The target was an exonuclease family protein from Betaproteobacteria.

Target sequence: MAEALPVFLDVEASGFGAGSYPIEVGCILPDGRTICCLVRPPADWRHWDQSAEAVHHITREVLMQHGLPIEDVVCRLDEALRGKDVFSDAWGNDYAWISRLYDEAGRVPRFHLRSLRELLSESQAARWHEVKKEVSDELRTTRHRASNDARVLQAAYARLCAEPKPVCSGPQ

Starting minibinder sequence: NEFIREVIRKFFAATGEAIKRFGFSVEELEAIAKRVEEAGPKTYEDVMELLNDLLAELHLRKRRQ

The two are predicted to dock like this:
């Protein structure tokens, strides 16, 4: 019997490297509802990678004009995710970006950010990137919005769970 | 493998303080970097993927102690 799907989270950032910061946080809940928060950066968050902008198409001006204050972002995340295990594909990066977001708000997350790898057997992990790409191509999403990326993670996980178990002789 | 080293440097510049809060030692992070260099990934995405996978493995191991 299938269990409820895990909560997945993805973060879009100003780029990579020193000073990078979150610009959008997306989550998908077990029932398929999504949360997507565009983040208004504080003035001292100045990092900007032009190659990242070429992918996500979000300018810093859009963030300043339309992003939510960080306090509102963390409140929304905590309300939706309180007490839950939340799974991320790029855990190291996402943990760091979520930490920066919460540090700015002066708060601690009310959820547990864990690696999506904890959900996968070795054989599933070996197939993860192939299946994720298949799902992404099928959804025809070229926009790197965090909620769309989180939806891809959920669908890819569900696909792996629906596959027949490999023949396995080892203990679990 | 100057390419791999530069990607690793950027990764830890972006993540290192946060990751250290989990109690990862400098030695553990350096060991992860060495494993990535030895594996020899060819693209930026492959380097990032391996870094995140190894951190997740270490994090899980430390939680179980």

The structures and binding effects described here, however plausible, were computed rather than measured.

The first step made A13→Y + N52→I in the binder. A13, in helix 1, had rested against target A18, while N52, in helix 3, had touched target A90 and hydrogen-bonded to N93 and the backbone of G92 and N93. With both substitutions in place, the binder was predicted to fall far short of the starting design, which remained the running best. The variant could not be placed reliably on the target. An isoleucine side chain cannot form hydrogen bonds, a likely cost, although the bulky tyrosine may also have interfered.

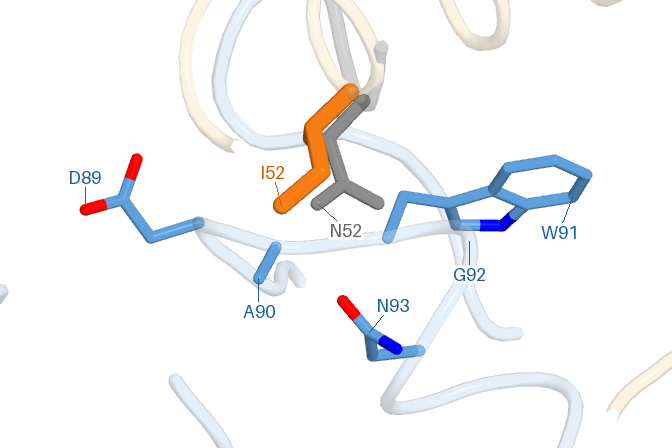
N52→I near target A90, G92 and N93, overlaid on the earlier design's pose, with the old side chain gray, the new one orange and target residues blue. Here and below, any dashes link polar atoms that lie close in one sampled model; the text counts only contacts that most of the models share.

Next came A14→I + F24→M. Binder A14 had lain against target G17, and F24, in a binder loop, against target W91. Predicted binding by this variant trailed that of the running best. No dependable binding geometry emerged, so crowding by the branched isoleucine and the loss of an aromatic partner for W91 were only possible explanations.

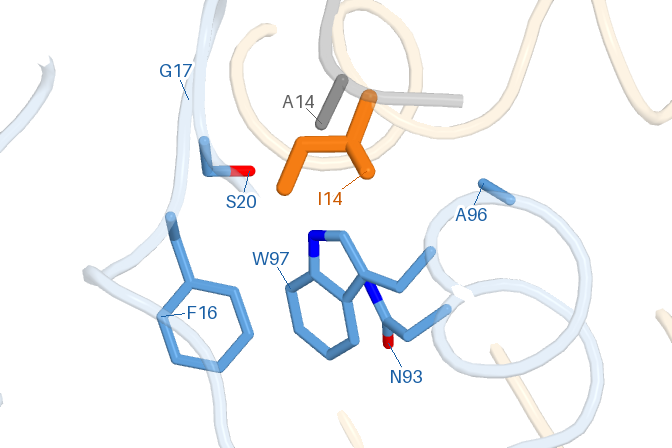
A14→I beside target G17, S20, N93 and W97.

In A18→N + Y44→M, the binder gave up an alanine that touched target Y95 and A96 and a helix 3 tyrosine that touched target F16. All told, the variant was expected to bind more weakly, and it was dropped. Its position on the target was uncertain. A polar amide may have suited the largely nonpolar patch poorly, but its effect could not be separated from the methionine's.

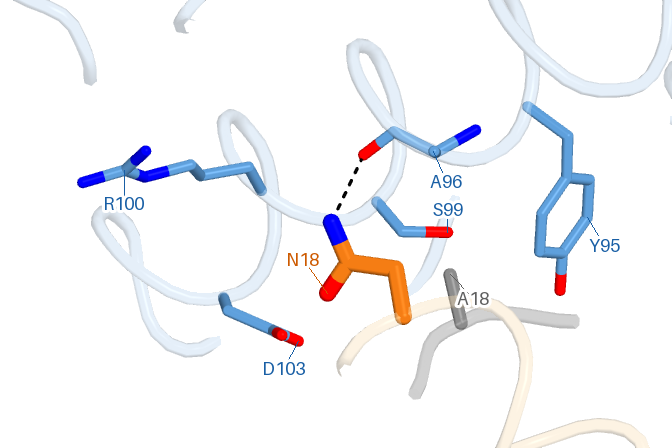
A18→N facing target Y95, A96 and S99.

The following step, E49→Q + A56→L, altered helix 3, where E49 had packed against and hydrogen-bonded to target H129 and A56 had only grazed target S115. The computed verdict was a large loss of binding. Again the model gave no trustworthy complex. Leucine may have needed more room than was available, or neutral glutamine may have been a poorer partner for the histidine.

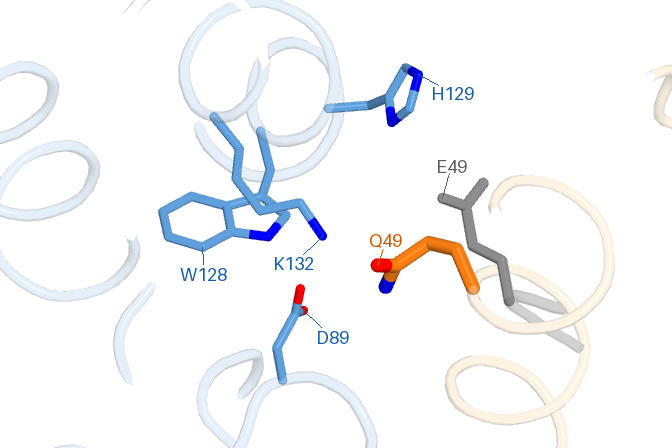
E49→Q near target D89, H129 and K132.

A18→L was then made alone, enlarging the binder alanine that lay against target Y95 and A96. The substitution raised predicted affinity, and the variant became the running best. L18 packed against target W91, G92 and Y95, while binder A13 lost its contact with target A18 and binder T15 left target N93 and A96. Covering the aromatic patch with a larger nonpolar side chain probably outweighed both those losses and a new approach of binder D53 to the like-charged target D89.

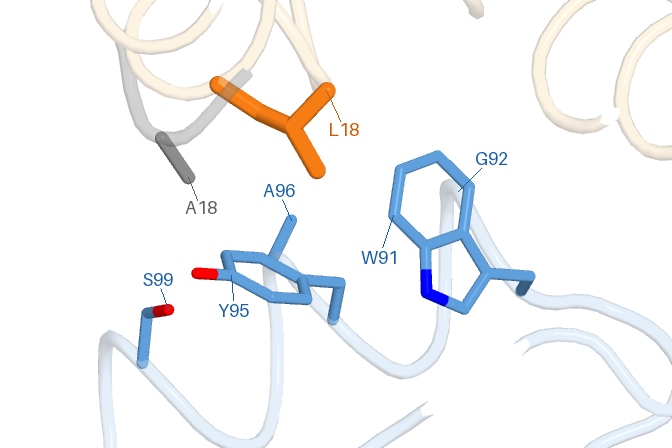
A18→L among target W91, G92 and Y95.

A14→N + E17→R was built on that design. In helix 1, A14 had touched target G17, whereas E17 had no lasting partner. This pair helped binding in the prediction and was carried forward. N14 kept the G17 contact, and R17 lay against target S99 and formed a salt bridge with D103. Elsewhere, binder A56 met target R117, and binder N52 lost a hydrogen bond to target N93. A positive charge near D103 may have helped, but neither substitution was tested alone.

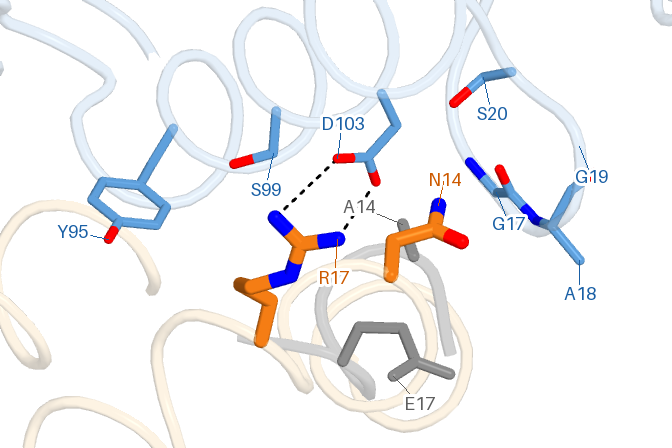
A14→N + E17→R with target G17, S20, S99 and D103.

M48→V + L60→N followed in helix 3, where M48 had contacted target F16 and L60 had contacted target R117 and E118. With these substitutions in place, the binder roughly matched the running best in predicted binding, and they were not kept. V48 still reached F16, while N60 retained only E118. Both sites appeared to tolerate some change, unless opposing effects had cancelled.

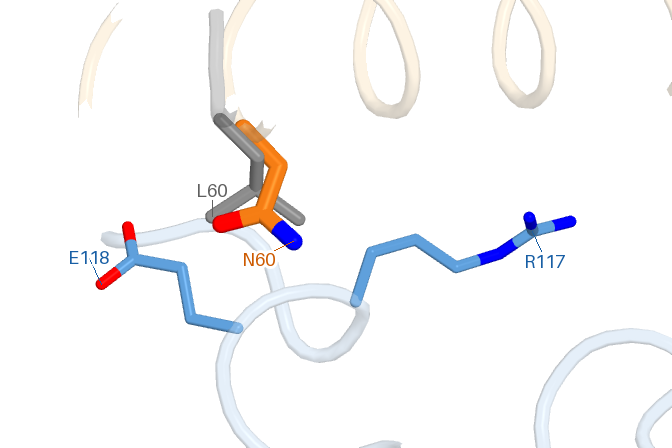
L60→N beside target R117 and E118.

The next step was N14→H + R17→Y. Binder N14 had touched target G17, and R17 had engaged target S99 and D103. Modelled binding by the variant fell behind that of the running best. H14 packed against target G17, N93, A96 and W97 and hydrogen-bonded to S20, W97 and the N93 backbone, but Y17 found no steady partner. The lost salt bridge, or a lost hydrogen bond between binder D53 and target H129, may have offset the histidine's richer contacts.

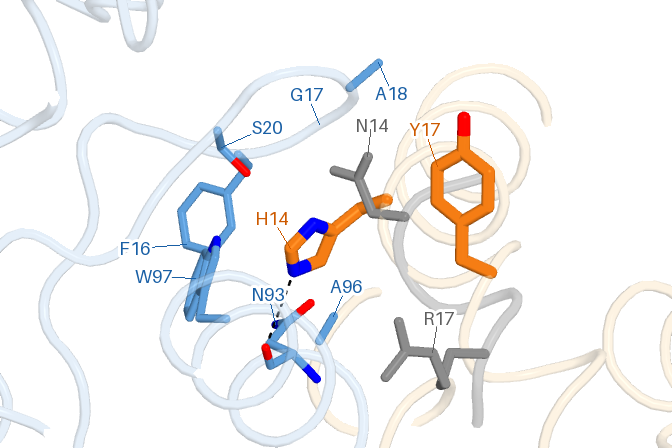
N14→H + R17→Y with target G17, S20, N93 and W97.

T15→S + F22→L shrank two helix 1 side chains, of which T15 had touched target G92 and F22 both W91 and Y95. Overall, the variant was predicted to bind far more weakly and was set aside. S15 made no stable contact, L22 reached only W91, and binder R21 traded its hydrogen bond to target Y95 for a salt bridge with D103. The smaller residues probably left the aromatic patch less well covered.

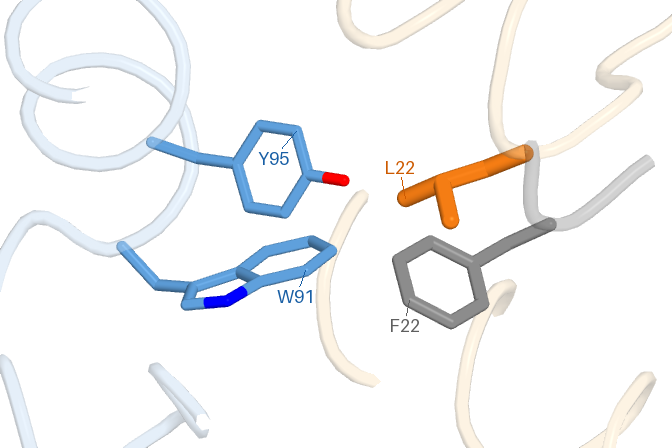
F22→L against target W91 and Y95.

F11→N + L18→I also lay in helix 1. F11 had rested on target N93, and L18 on target W91 and Y95. The prediction for this pair was a large loss. N11 hydrogen-bonded to N93, and I18 touched W91, G92 and Y95, so the local contacts explained little. Farther away, however, binder N52 lost its hydrogen bonds to the target's G92 and N93 backbone, and binder E49 its bond to target H129. Altered packing in one helix may have unsettled the other.

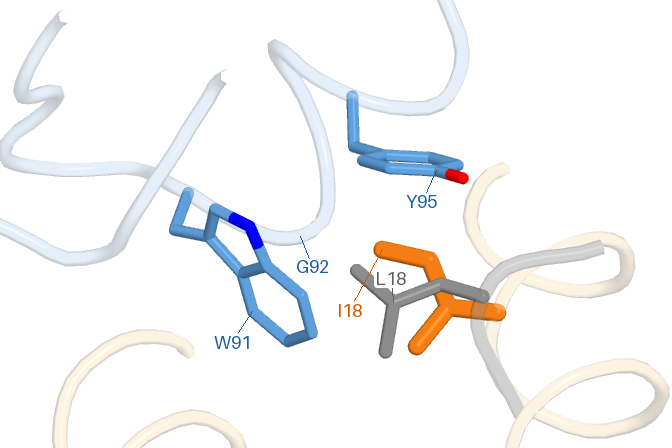
L18→I among target W91, G92 and Y95.

In R21→K + A56→V, the binder's old arginine had hydrogen-bonded to target Y95 and its alanine had touched target R117. The substitutions severely compromised computed affinity. K21 lay against Y95 without the hydrogen bond, V56 contacted target W91, S115 and R117, and binder N52 and D53 lost hydrogen bonds to the target's N93 backbone and H129, respectively. Together with the earlier leucine, this suggested that position 56 had little spare room, although neither enlargement was made alone.

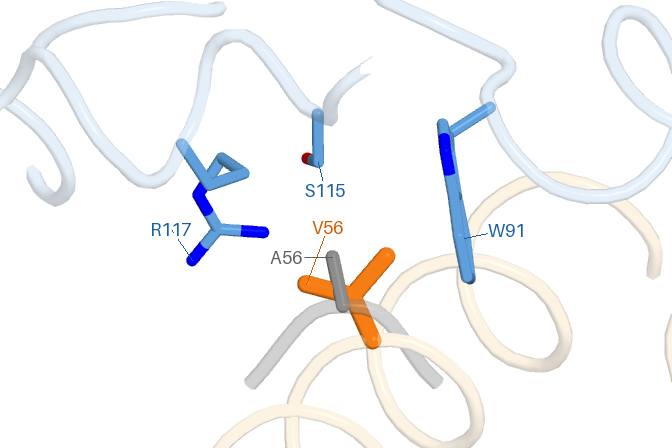
A56→V near target W91, S115 and R117.

F22→P + D53→W was tried on the same running best. Binder F22 had covered target W91 and Y95, while D53, though close to target D89, had formed a salt bridge with R117 and a hydrogen bond to H129. This pair badly hurt predicted binding. P22 kept only Y95, and W53 packed against target L116, R117 and W128 without the salt bridge. Proline may have distorted helix 1, and the lost aromatic packing or charge pairing could also have contributed.

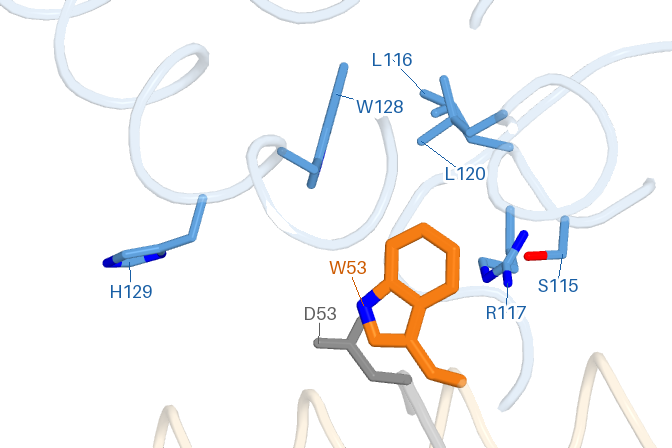
D53→W with target L116, R117, W128 and H129.

Then came R21→E + E57→D. Binder R21 had hydrogen-bonded to target Y95, and E57, in helix 3, had scarcely reached target R117. With the pair in place, the binder was predicted to outperform the running best, which it replaced. E21 both hydrogen-bonded to and packed against Y95. D57 lay against R117 and formed a salt bridge with it, while binder D53 took over from A56 in packing on that arginine. The shorter acid may have positioned its charge better, though E21 could have shared the credit.

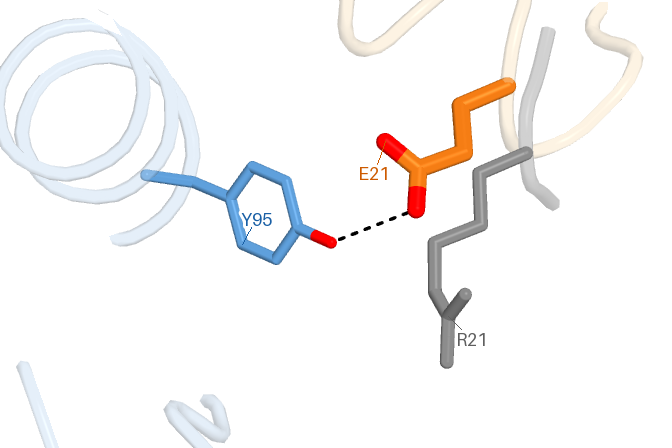
R21→E beside target Y95.

H59→F changed a single helix 3 residue, which had rested against target W91. Predicted binding by this variant lagged far behind that of the running best, so histidine stayed. F59 still touched W91, and binder E49 exchanged its hydrogen bond to target H129 for a salt bridge with K132. These contacts did not readily explain so large a drop. Histidine's smaller size or polarity may have mattered.

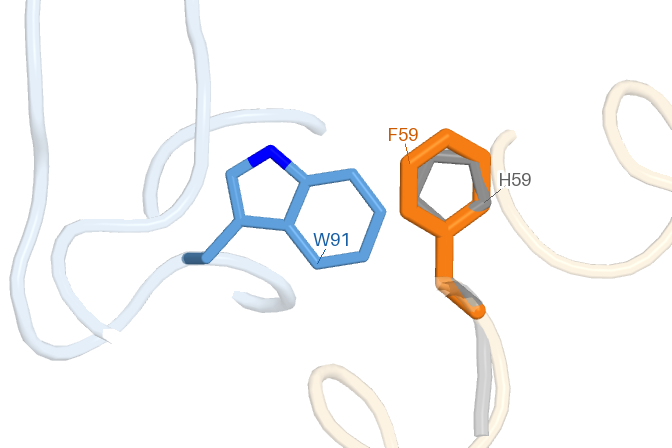
H59→F against target W91.

R17→E + E21→R swapped two charges along helix 1, where R17 had paired with target D103 and E21 had engaged target Y95. On balance, the variant was expected to bind about as well, and the running best was retained. E17 had no steady contact, whereas R21 preserved the packing and hydrogen bond with Y95. The D103 salt bridge therefore seemed dispensable, at least with arginine at position 21.

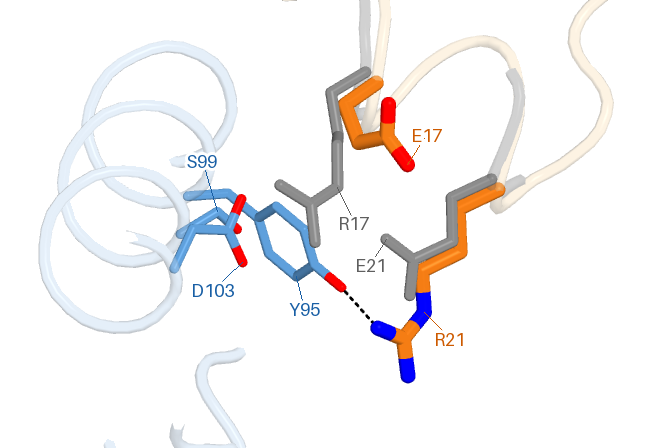
R17→E + E21→R near target Y95, S99 and D103.

Y44→L + L60→I altered helix 3, where Y44 had touched target F16 and L60 had touched target R117 and E118. The computed result was a gain in binding, and both substitutions were kept. L44 and I60 met the same target residues as their predecessors, so the contacts did not reveal the cause. A closer nonpolar fit at either site was possible.

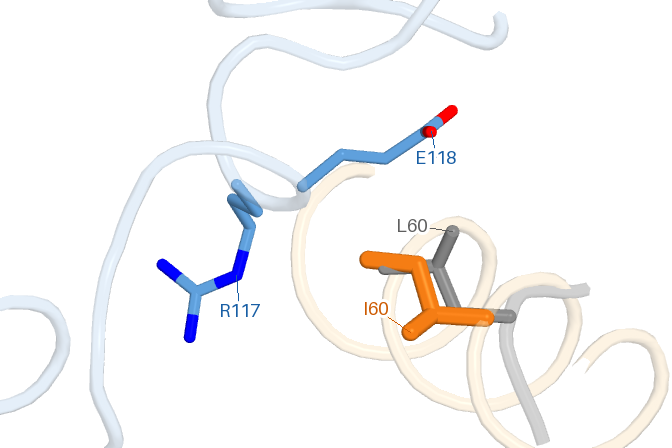
L60→I beside target R117 and E118.

That design was the best overall, with a confidently modelled interface and far better predicted binding than the start. It carried A14→N + E17→R + A18→L + R21→E + Y44→L + E57→D + L60→I.

Final sequence: NEFIREVIRKFFANTGRLIKEFGFSVEELEAIAKRVEEAGPKTLEDVMELLNDLLADLHIRKRRQ

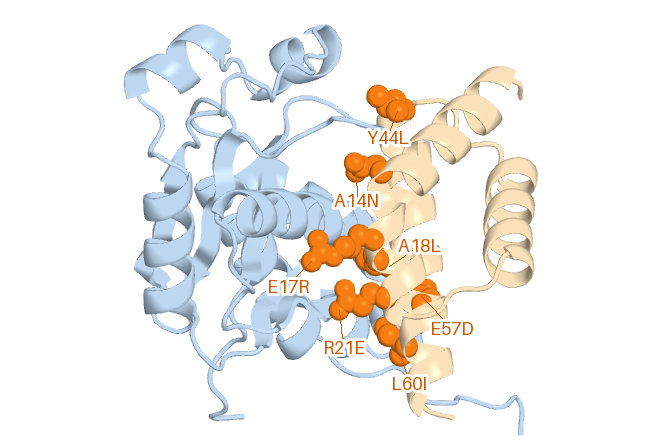
The final complex, with the target pale blue, the binder pale orange and side chains that differ from the start as orange spheres.

For this target, the predictions favored a binder that covered target W91, G92 and Y95 with well-fitted nonpolar side chains, notably binder L18 and F22, supported by F11 and T15, with H59 also meeting W91. Only leucine over alanine at 18 and histidine over phenylalanine at 59 rested on single substitutions. Around this core, the favored designs used binder N52 to hydrogen-bond to the target backbone, E49 to meet target H129, and the acids D53 and D57 to pair with target R117. Binder N14 offered a polar group to target S20, nonpolar L44 and M48 covered target F16, and I60 lay along target R117 and E118.

Binder positions 48 and 60 appeared more forgiving, as did the order of charges at 17 and 21. The predictions disfavored variants that enlarged A56, shrank F11 or F22, or replaced the polar groups of N52 or D53 with nonpolar bulk, even when new contacts appeared.